# Side-chain swaps in a minibinder against a DUF86 protein

## The starting design

The starting design is an 88-residue helical minibinder, and its target is a DUF86 domain-containing protein from Coriobacteriia.

Target: MKQVERDSRIITRMLEDIETLQERVAHFNLTAQSFADDRSFEGEIAFDATMNPLYRIVEDARHFSDEVTESMPEIPWHNIRGFRNIVAHGYWEIDRDAAWLIISDDIPVLAEALKSYRDERLEQ

Starting binder: ARRVDMYGAFGRAQLAQVLHILIPRVTDPDERRRLRRARRSPLRGEAPPTRAERRRARRLVRRHVRRYERAGHRLDRESVDFVLAALR

Co-folded model of the target and the binder:
């Protein structure tokens, strides 16, 4: 009961953060190249604004119960935890090419898995 | 599977970050060059390190993690273990 309610709140927050992330990618017209290579003042603003919701998503993911993570074996939970742990040492100097692939490839898959879990297990 | 875990985007970012933390503390130019080669990104079209290069990099990672910890700092052990596995 209490764990299900906690997992539900985490999923809701993560989906909101994913939406924010995707809206900012669109707002700044980001591409793989601009995300990694535009180190101008404006480029750094866009990078920071995009990474902030990503860091929140990754932080929240470590709080899930085993029930949640085991139901989504396609999500690389082990590497998400490792990434979160090592990034906590400092948020600067992230491999931006890898971060872009996380955002462009892994995040949409995570969003669909979270939505499916919510719709199948938590409501209706 | 195992290949995705070691070279997937999260794993790549994890490896790159561990090496980013260690490299600035390495004073020996040859050791620094070898760690930079292990940090090279296939996402930029750079040639992957050879087996011999990975073996030398693993020794240097172990050495400099030990030095980092003796200096009073801590690295996430799971991330260190991941990097050593990824460099096999």
């Amino acid at each position: 009961m209490k764990q299900v309610e906690r997992d539900s709140r985490i999923i809701t927050r993560m989906l909101e953060d994913i939406e924010t992330l995707q809206e900012r990618v669109a707002h700044f017209n980001l591409t793989a190249q601009s995300f990694a290579d535009d180190r101008s003042f404006e480029g750094e603003i866009a990078f920071d604004a995009t990474m902030n919701p990503l860091y929140r998503i990754v932080e929240d993911a470590r709080h899930f119960s085993d029930e949640v993570t085991e139901s989504m074996p396609e999500i690389p939970w082990h590497n998400i935890r490792g990434f979160r742990n090592i990034v906590a040492h400092g948020y600067w100097e992230i491999d931006r090419d890898a971060a872009w692939l996380i955002i462009s490839d892994d995040i949409p898959v995570l969003a669909e898995a979270l939505k499916s879990y919510r719709d199948e297990r938590l409501e209706q | 599977a195992r290949r995705v875990d070691m070279y997937g985007a999260f794993g790549r970012a994890q490896l790159a970050q561990v090496l980013h933390i260690l490299i600035p503390r390495v004073t020996d130019p040859d050791e620094r060059r070898r760690l930079r080669r292990a940090r090279r990104s296939p996402l930029r079209g750079e040639a992957p390190p050879t087996r011999a290069e990975r073996r030398r990099a693993r020794r240097l990672v172990r050495r400099h993690v030990r030095r980092y910890e003796r200096a009073g700092h801590r690295l996430d052990r799971e991330s260190v273990d991941f990097v050593l596995a990824a460099l096999r």

All structures and outcomes here are computed predictions, and no binding was measured.

The binder's first helix supplies most of the interface. Its Phe10 sits among target Val58, Asn79, Ile80, Phe83, Ile102 and Asp106, while its Gln17, Val18 and Ile21 gather around target Ile86. The second helix reaches target Asp97, and the fourth meets target Arg81, Gly82 and Ile86. Each trial is compared with the parent sequence, the best design up to that point.

## Phe10 to Leu, Gln14 to Val

When these first-helix swaps are introduced, the predicted complex is much weaker, with no reliable placement of the binder. Leucine may underfill the hydrophobic pocket that held Phe10, and branched valine may fit poorly where Gln14 lay against target Gly82. Either could be responsible.

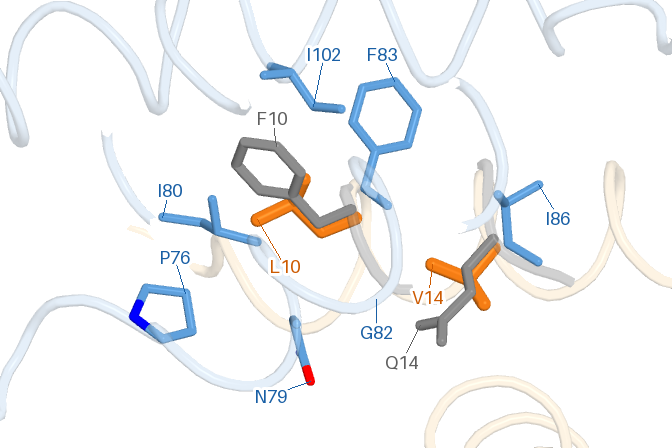
Phe10 to Leu and Gln14 to Val near target Ile80, Gly82 and Phe83, with old side chains gray, new ones orange and target residues blue. Only one of the repeated predictions is pictured each time, with dashes for its possible hydrogen bonds; a bond that most other predictions lack is treated as absent in the text.

## Ala16 to Val, Gln17 to Glu

With these swaps, the binder likely ranks far below the parent sequence, and its pose is uncertain. Ala16 touched target Asp95, while Gln17 met target Ile86 and hydrogen-bonded to the target's Gly90 backbone. Glutamate cannot donate that kind of bond and brings negative charge toward an acidic loop, though crowding by valine is also possible.

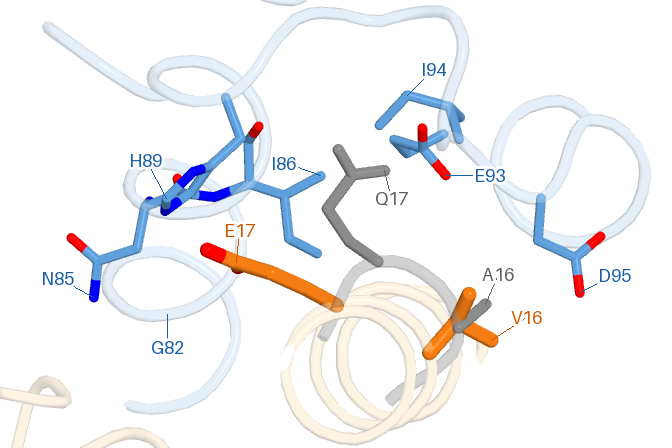
Ala16 to Val and Gln17 to Glu near target Ile86, Glu93 and Asp95.

## Arg12 to Gln

According to the prediction, this variant binds about as well as the parent sequence, which is retained. Arg12 formed a salt bridge with target Asp95 and touched target Ala98, whereas glutamine makes no lasting contact. The bridge appears dispensable, perhaps offset by new backbone hydrogen bonds from binder Ala9 and Phe10 to target Asp106.

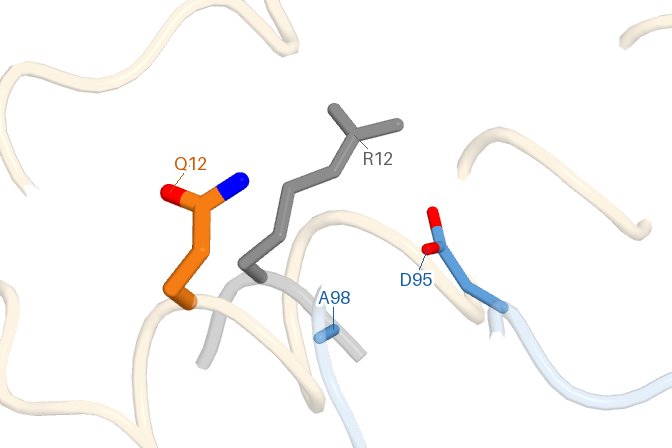
Arg12 to Gln beside target Asp95 and Ala98.

## Val18 to Ile

Introducing isoleucine makes the modelled complex much weaker. Both side chains rest on target Ile86, but neighboring contacts rearrange: binder Gln17 trades its backbone partner from target Gly90 to Glu93, and binder Arg12 disengages. The extra carbon may nudge the first helix out of a close fit.

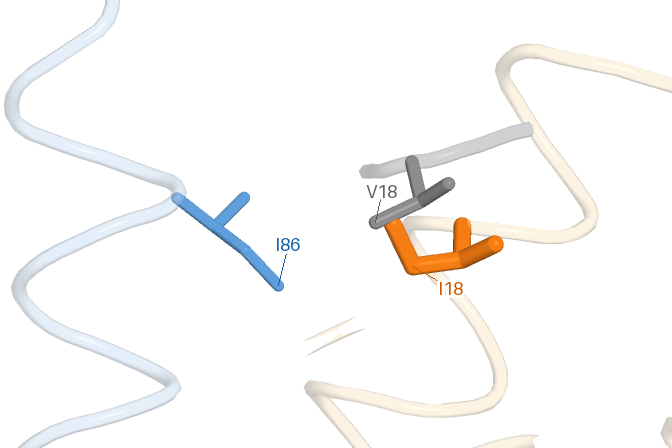
Val18 to Ile against target Ile86.

## Ser79 to Ala

With alanine here in the fourth helix, the binder is expected to rank far below the parent sequence. Contact with target Ile86 persists, but the hydrogen bond to the target's Gly82 backbone disappears with the serine hydroxyl, which plausibly explains the drop.

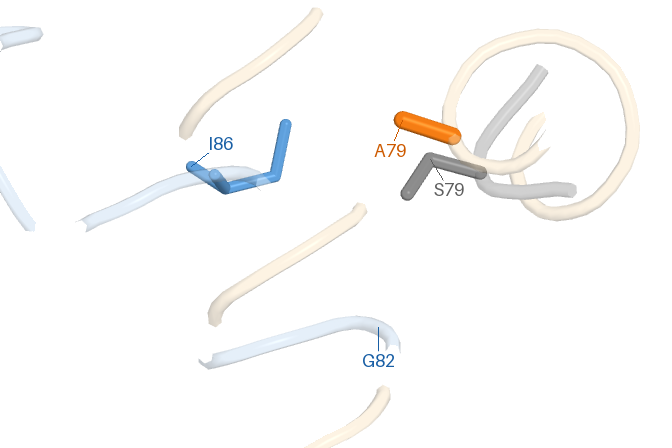
Ser79 to Ala beside target Gly82 and Ile86.

## Arg25 to His, Ser41 to Leu

This variant is predicted to bind better and becomes the parent sequence. Ser41 only grazed target Asp95, and neither new residue holds a target contact. The pose shifts, bringing binder Ala9 and the Phe10 backbone to target Asp106, while binder Arg12 leaves target Asp95 for Leu101. The benefit seems indirect and cannot be assigned to either swap.

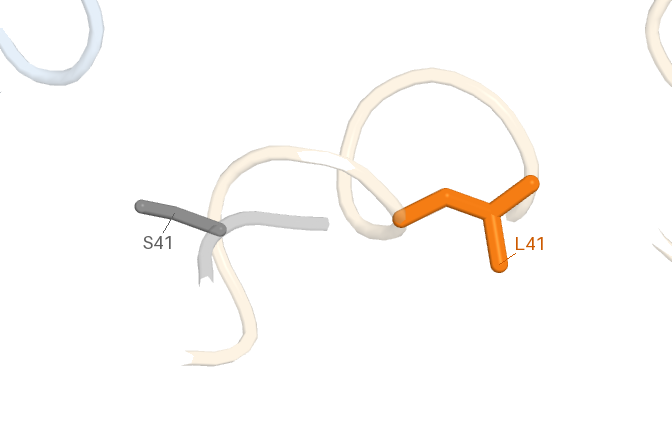
Ser41 to Leu, with the old binder laid onto the new pose and no target residue close enough to draw.

## His20 to Arg, Ile21 to Val

When these first-helix swaps are made, the computed complex is weaker. Arginine replaces histidine's hydrogen bond to the target's Glu93 backbone with salt bridges to target Glu93 and Asp95. Valine, however, loses isoleucine's packing on target Ile86 and only brushes target Trp92, and binder Arg39 loses its bridge to target Asp97. The new charge pairs may not repay these losses.

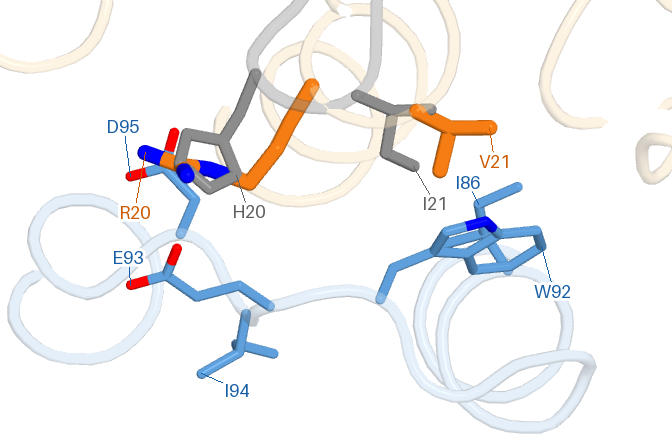
His20 to Arg and Ile21 to Val near target Ile86, Trp92, Glu93 and Asp95.

## Val4 to Gln, Phe10 to Tyr, Ile21 to Ala

With these swaps, the binder likely falls far below the parent sequence, and no dependable pose emerges. Val4 had no lasting target contact. Tyrosine adds a hydroxyl to a largely nonpolar pocket, and alanine cannot match Ile21's reach to target Ile86 and Trp92, so both are plausible causes.

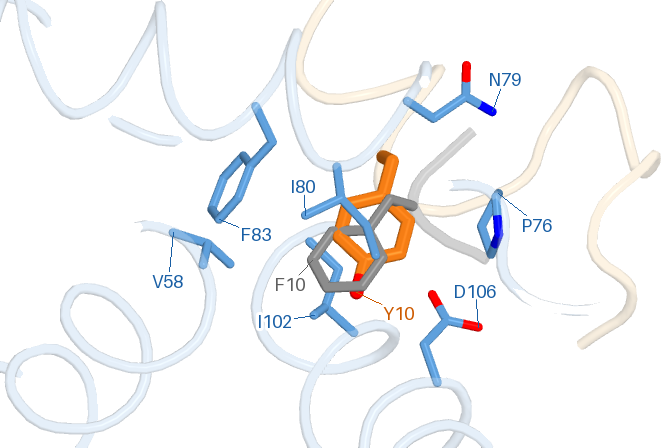
Phe10 to Tyr among target Val58, Ile80, Phe83 and Ile102.

## Ala16 to Leu, Val18 to Lys, Leu43 to Phe

The prediction has this variant binding far worse than the parent sequence, without a settled pose. Leucine adds bulk near target Asp95 and Ala98, lysine puts charge where Val18 met target Ile86, and phenylalanine enlarges a second-helix residue lying on target Asp97 and Leu101. Any of these could disturb the fit.

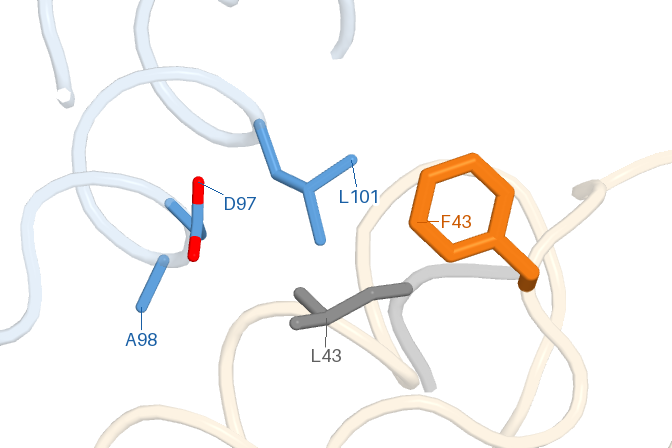
Leu43 to Phe near target Asp97, Ala98 and Leu101, with the variant laid onto the earlier pose.

## Gly8 to Val, Arg39 to Ser, Glu78 to Thr

Once these swaps are introduced, the predicted complex is much weaker and its arrangement unclear. Serine cannot replace Arg39's salt bridges to target Asp95 and Asp97. Valine may also crowd the spot where Gly8 skimmed target Asn79 and Asp106, while Glu78 had only marginal contact with target Asn85.

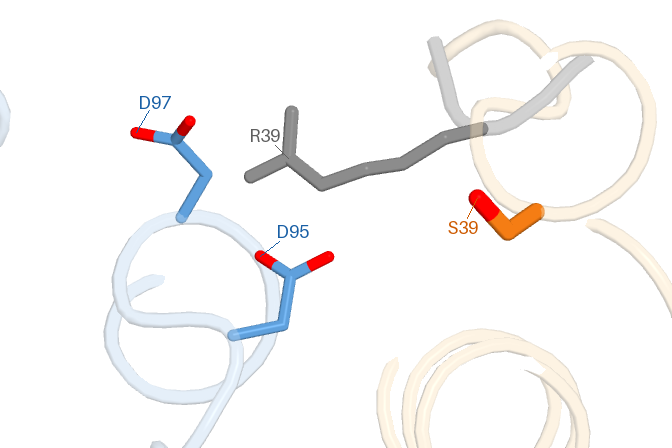
Arg39 to Ser opposite target Asp95 and Asp97.

## Tyr7 to Gly, Arg88 to Ala

With these loop swaps, the binder likely ranks above the parent sequence, and both are carried forward. Neither old residue held a target contact, but Gly7 now brushes target Pro76, Asn79 and Asp106. Binder Ala9 regains target Ile102, and binder Glu78 hydrogen-bonds to target His78. A more flexible loop may help the first helix settle, although Ala88 could also contribute.

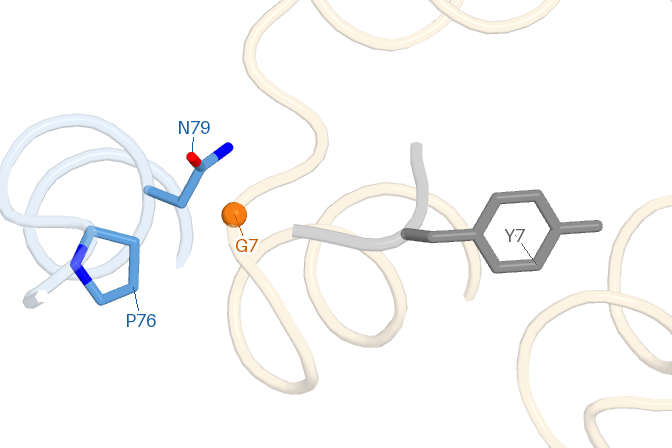
Tyr7 to Gly near target Pro76 and Asn79, with the old binder laid onto the new pose.

## Ala47 to Val

According to the prediction, the valine variant binds better, so it becomes the parent sequence. This loop position has no lasting target contact before or after, and the contacts do not explain the gain.

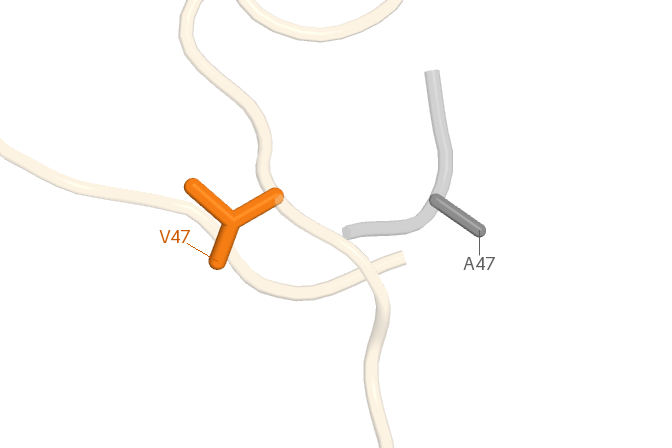
Ala47 to Val, with the old binder laid onto the new pose and no target residue close enough to draw.

## Gly8 to Leu, Ala9 to Val

When this pair is introduced, the modelled complex is much weaker, and the binder cannot be placed reliably. Gly8 skimmed target Asp106, and Ala9 nestled against target Leu101, Ile102 and Asp106. Larger side chains may push the helix away, breaking Ala9's backbone hydrogen bond to target Asp106.

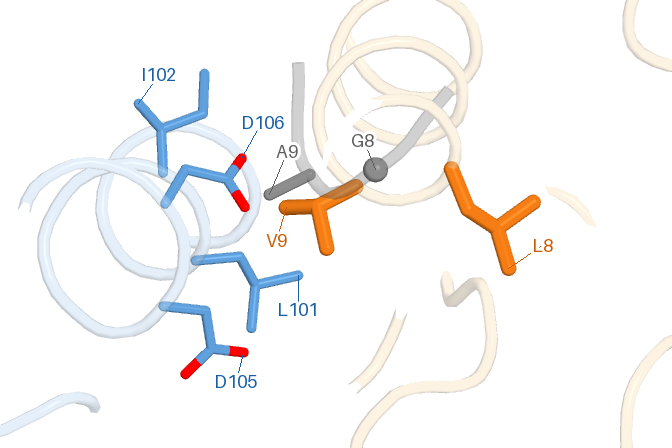
Gly8 to Leu and Ala9 to Val near target Leu101, Ile102 and Asp106.

## Ala38 to Val, Pro42 to Phe, Leu75 to Val

With these swaps, the binder is expected to outrank the parent sequence, and all three are kept. Positions 38 and 42 stay clear of the target, and loop residue 75 only grazes target Ile86 in either form. Removing proline might steady the second helix, but the contacts offer no explanation.

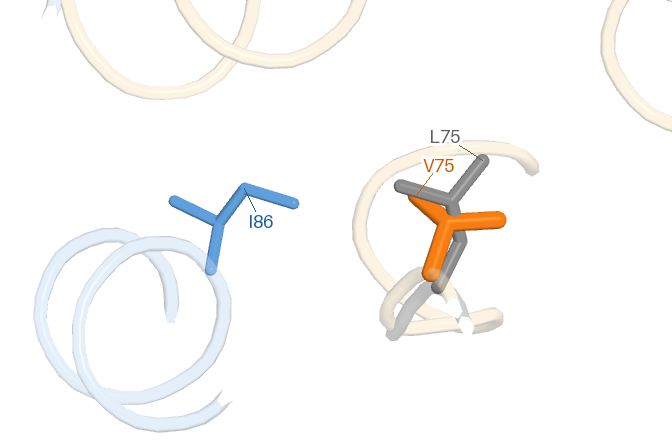
Leu75 to Val near target Ile86.

## Gly7 to Leu, Ala13 to Thr, Gln17 to Arg

This variant is predicted to bind far worse than the parent sequence and has no trustworthy pose. Each swap enlarges a residue near the target: Gly7 by target Pro76, Ala13 against target Phe83, Ala98 and Ile102, and Gln17 against target Ile86 and Ile94. Crowding is plausible, as is loss of Gln17's hydrogen bond to the target's Asp95 backbone.

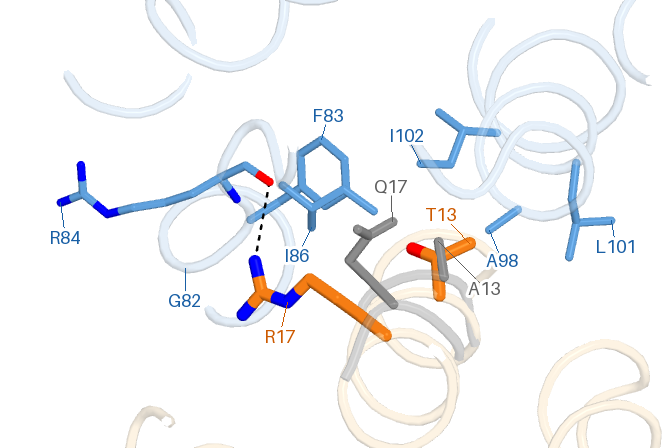
Ala13 to Thr and Gln17 to Arg near target Phe83, Ile86, Ala98 and Ile102.

## Arg67 to Glu, Glu69 to Leu

These third-helix swaps leave the computed strength of the complex about the same, and the parent sequence stands. Neither position engages the target before or after, which probably explains why the charge changes matter little.

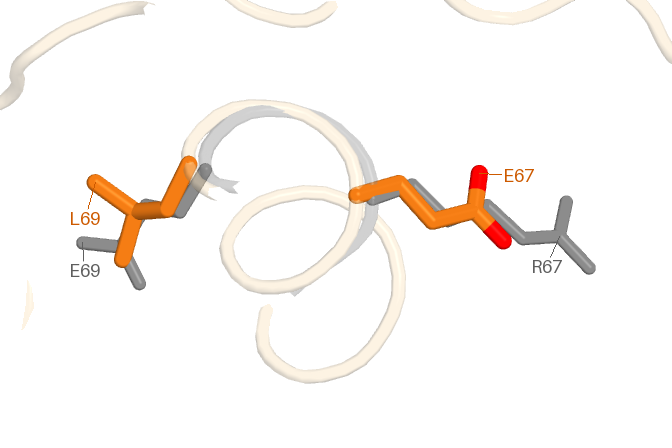
Arg67 to Glu and Glu69 to Leu, with no target residue close enough to draw.

## Ala9 to Gln, Phe10 to Met

With these swaps, the binder likely ranks far below the parent sequence. Glutamine gains a hydrogen bond to target Asp105 but gives up alanine's contacts with target Ile102 and Asp106. Methionine keeps most of phenylalanine's neighbors yet misses target Val58, suggesting that the flexible chain fills the pocket less well. The two effects cannot be separated.

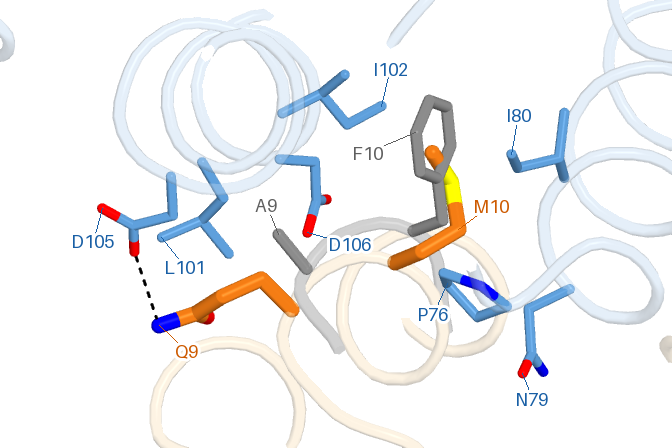
Ala9 to Gln and Phe10 to Met near target Ile80, Ile102, Asp105 and Asp106.

## The final design

The best design combines Tyr7 to Gly, Arg25 to His, Ala38 to Val, Ser41 to Leu, Pro42 to Phe, Ala47 to Val, Leu75 to Val and Arg88 to Ala. It is predicted to bind far better than the starting design, with a confidently modelled interface.

Final binder: ARRVDMGGAFGRAQLAQVLHILIPHVTDPDERRRLRRVRRLFLRGEVPPTRAERRRARRLVRRHVRRYERAGHRVDRESVDFVLAALA

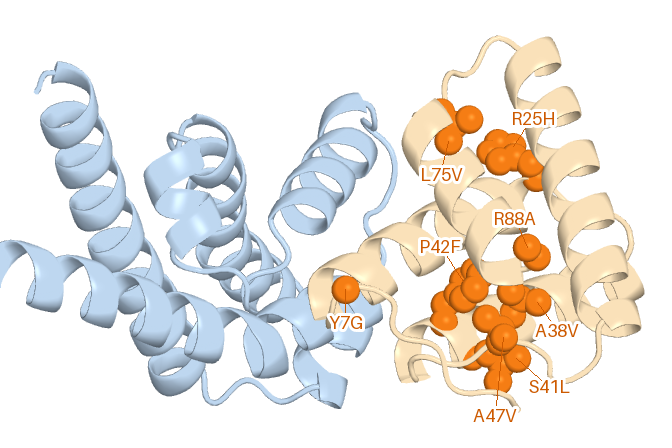
The final complex, with the target pale blue, the binder pale orange and side chains that differ from the start as orange spheres.

## What the target wants from a binder

The predictions favor a closely fitted first helix, with Phe10 in the pocket lined by target Val58, Ile80, Phe83 and Ile102, and small residues at binder positions 7, 8, 9 and 13. Around target Ile86, they favor Val18, Ile21 and a neutral Gln17 that can bond to the target's backbone. Binder His20 and Arg39 suit the acidic stretch from target Glu93 to Asp97, with Leu43 packed alongside. Most of these preferences are inferred from combined swaps.

Single swaps argue against enlarging Val18 or removing the Ser79 hydroxyl, although that serine's hydrogen bond is not evident in the final model. The predictions also discourage adding bulk along the contact face or trading hydrophobic packing for salt bridges. Every predicted gain comes from positions at the edge of the interface or beyond it, with the central side chains left intact.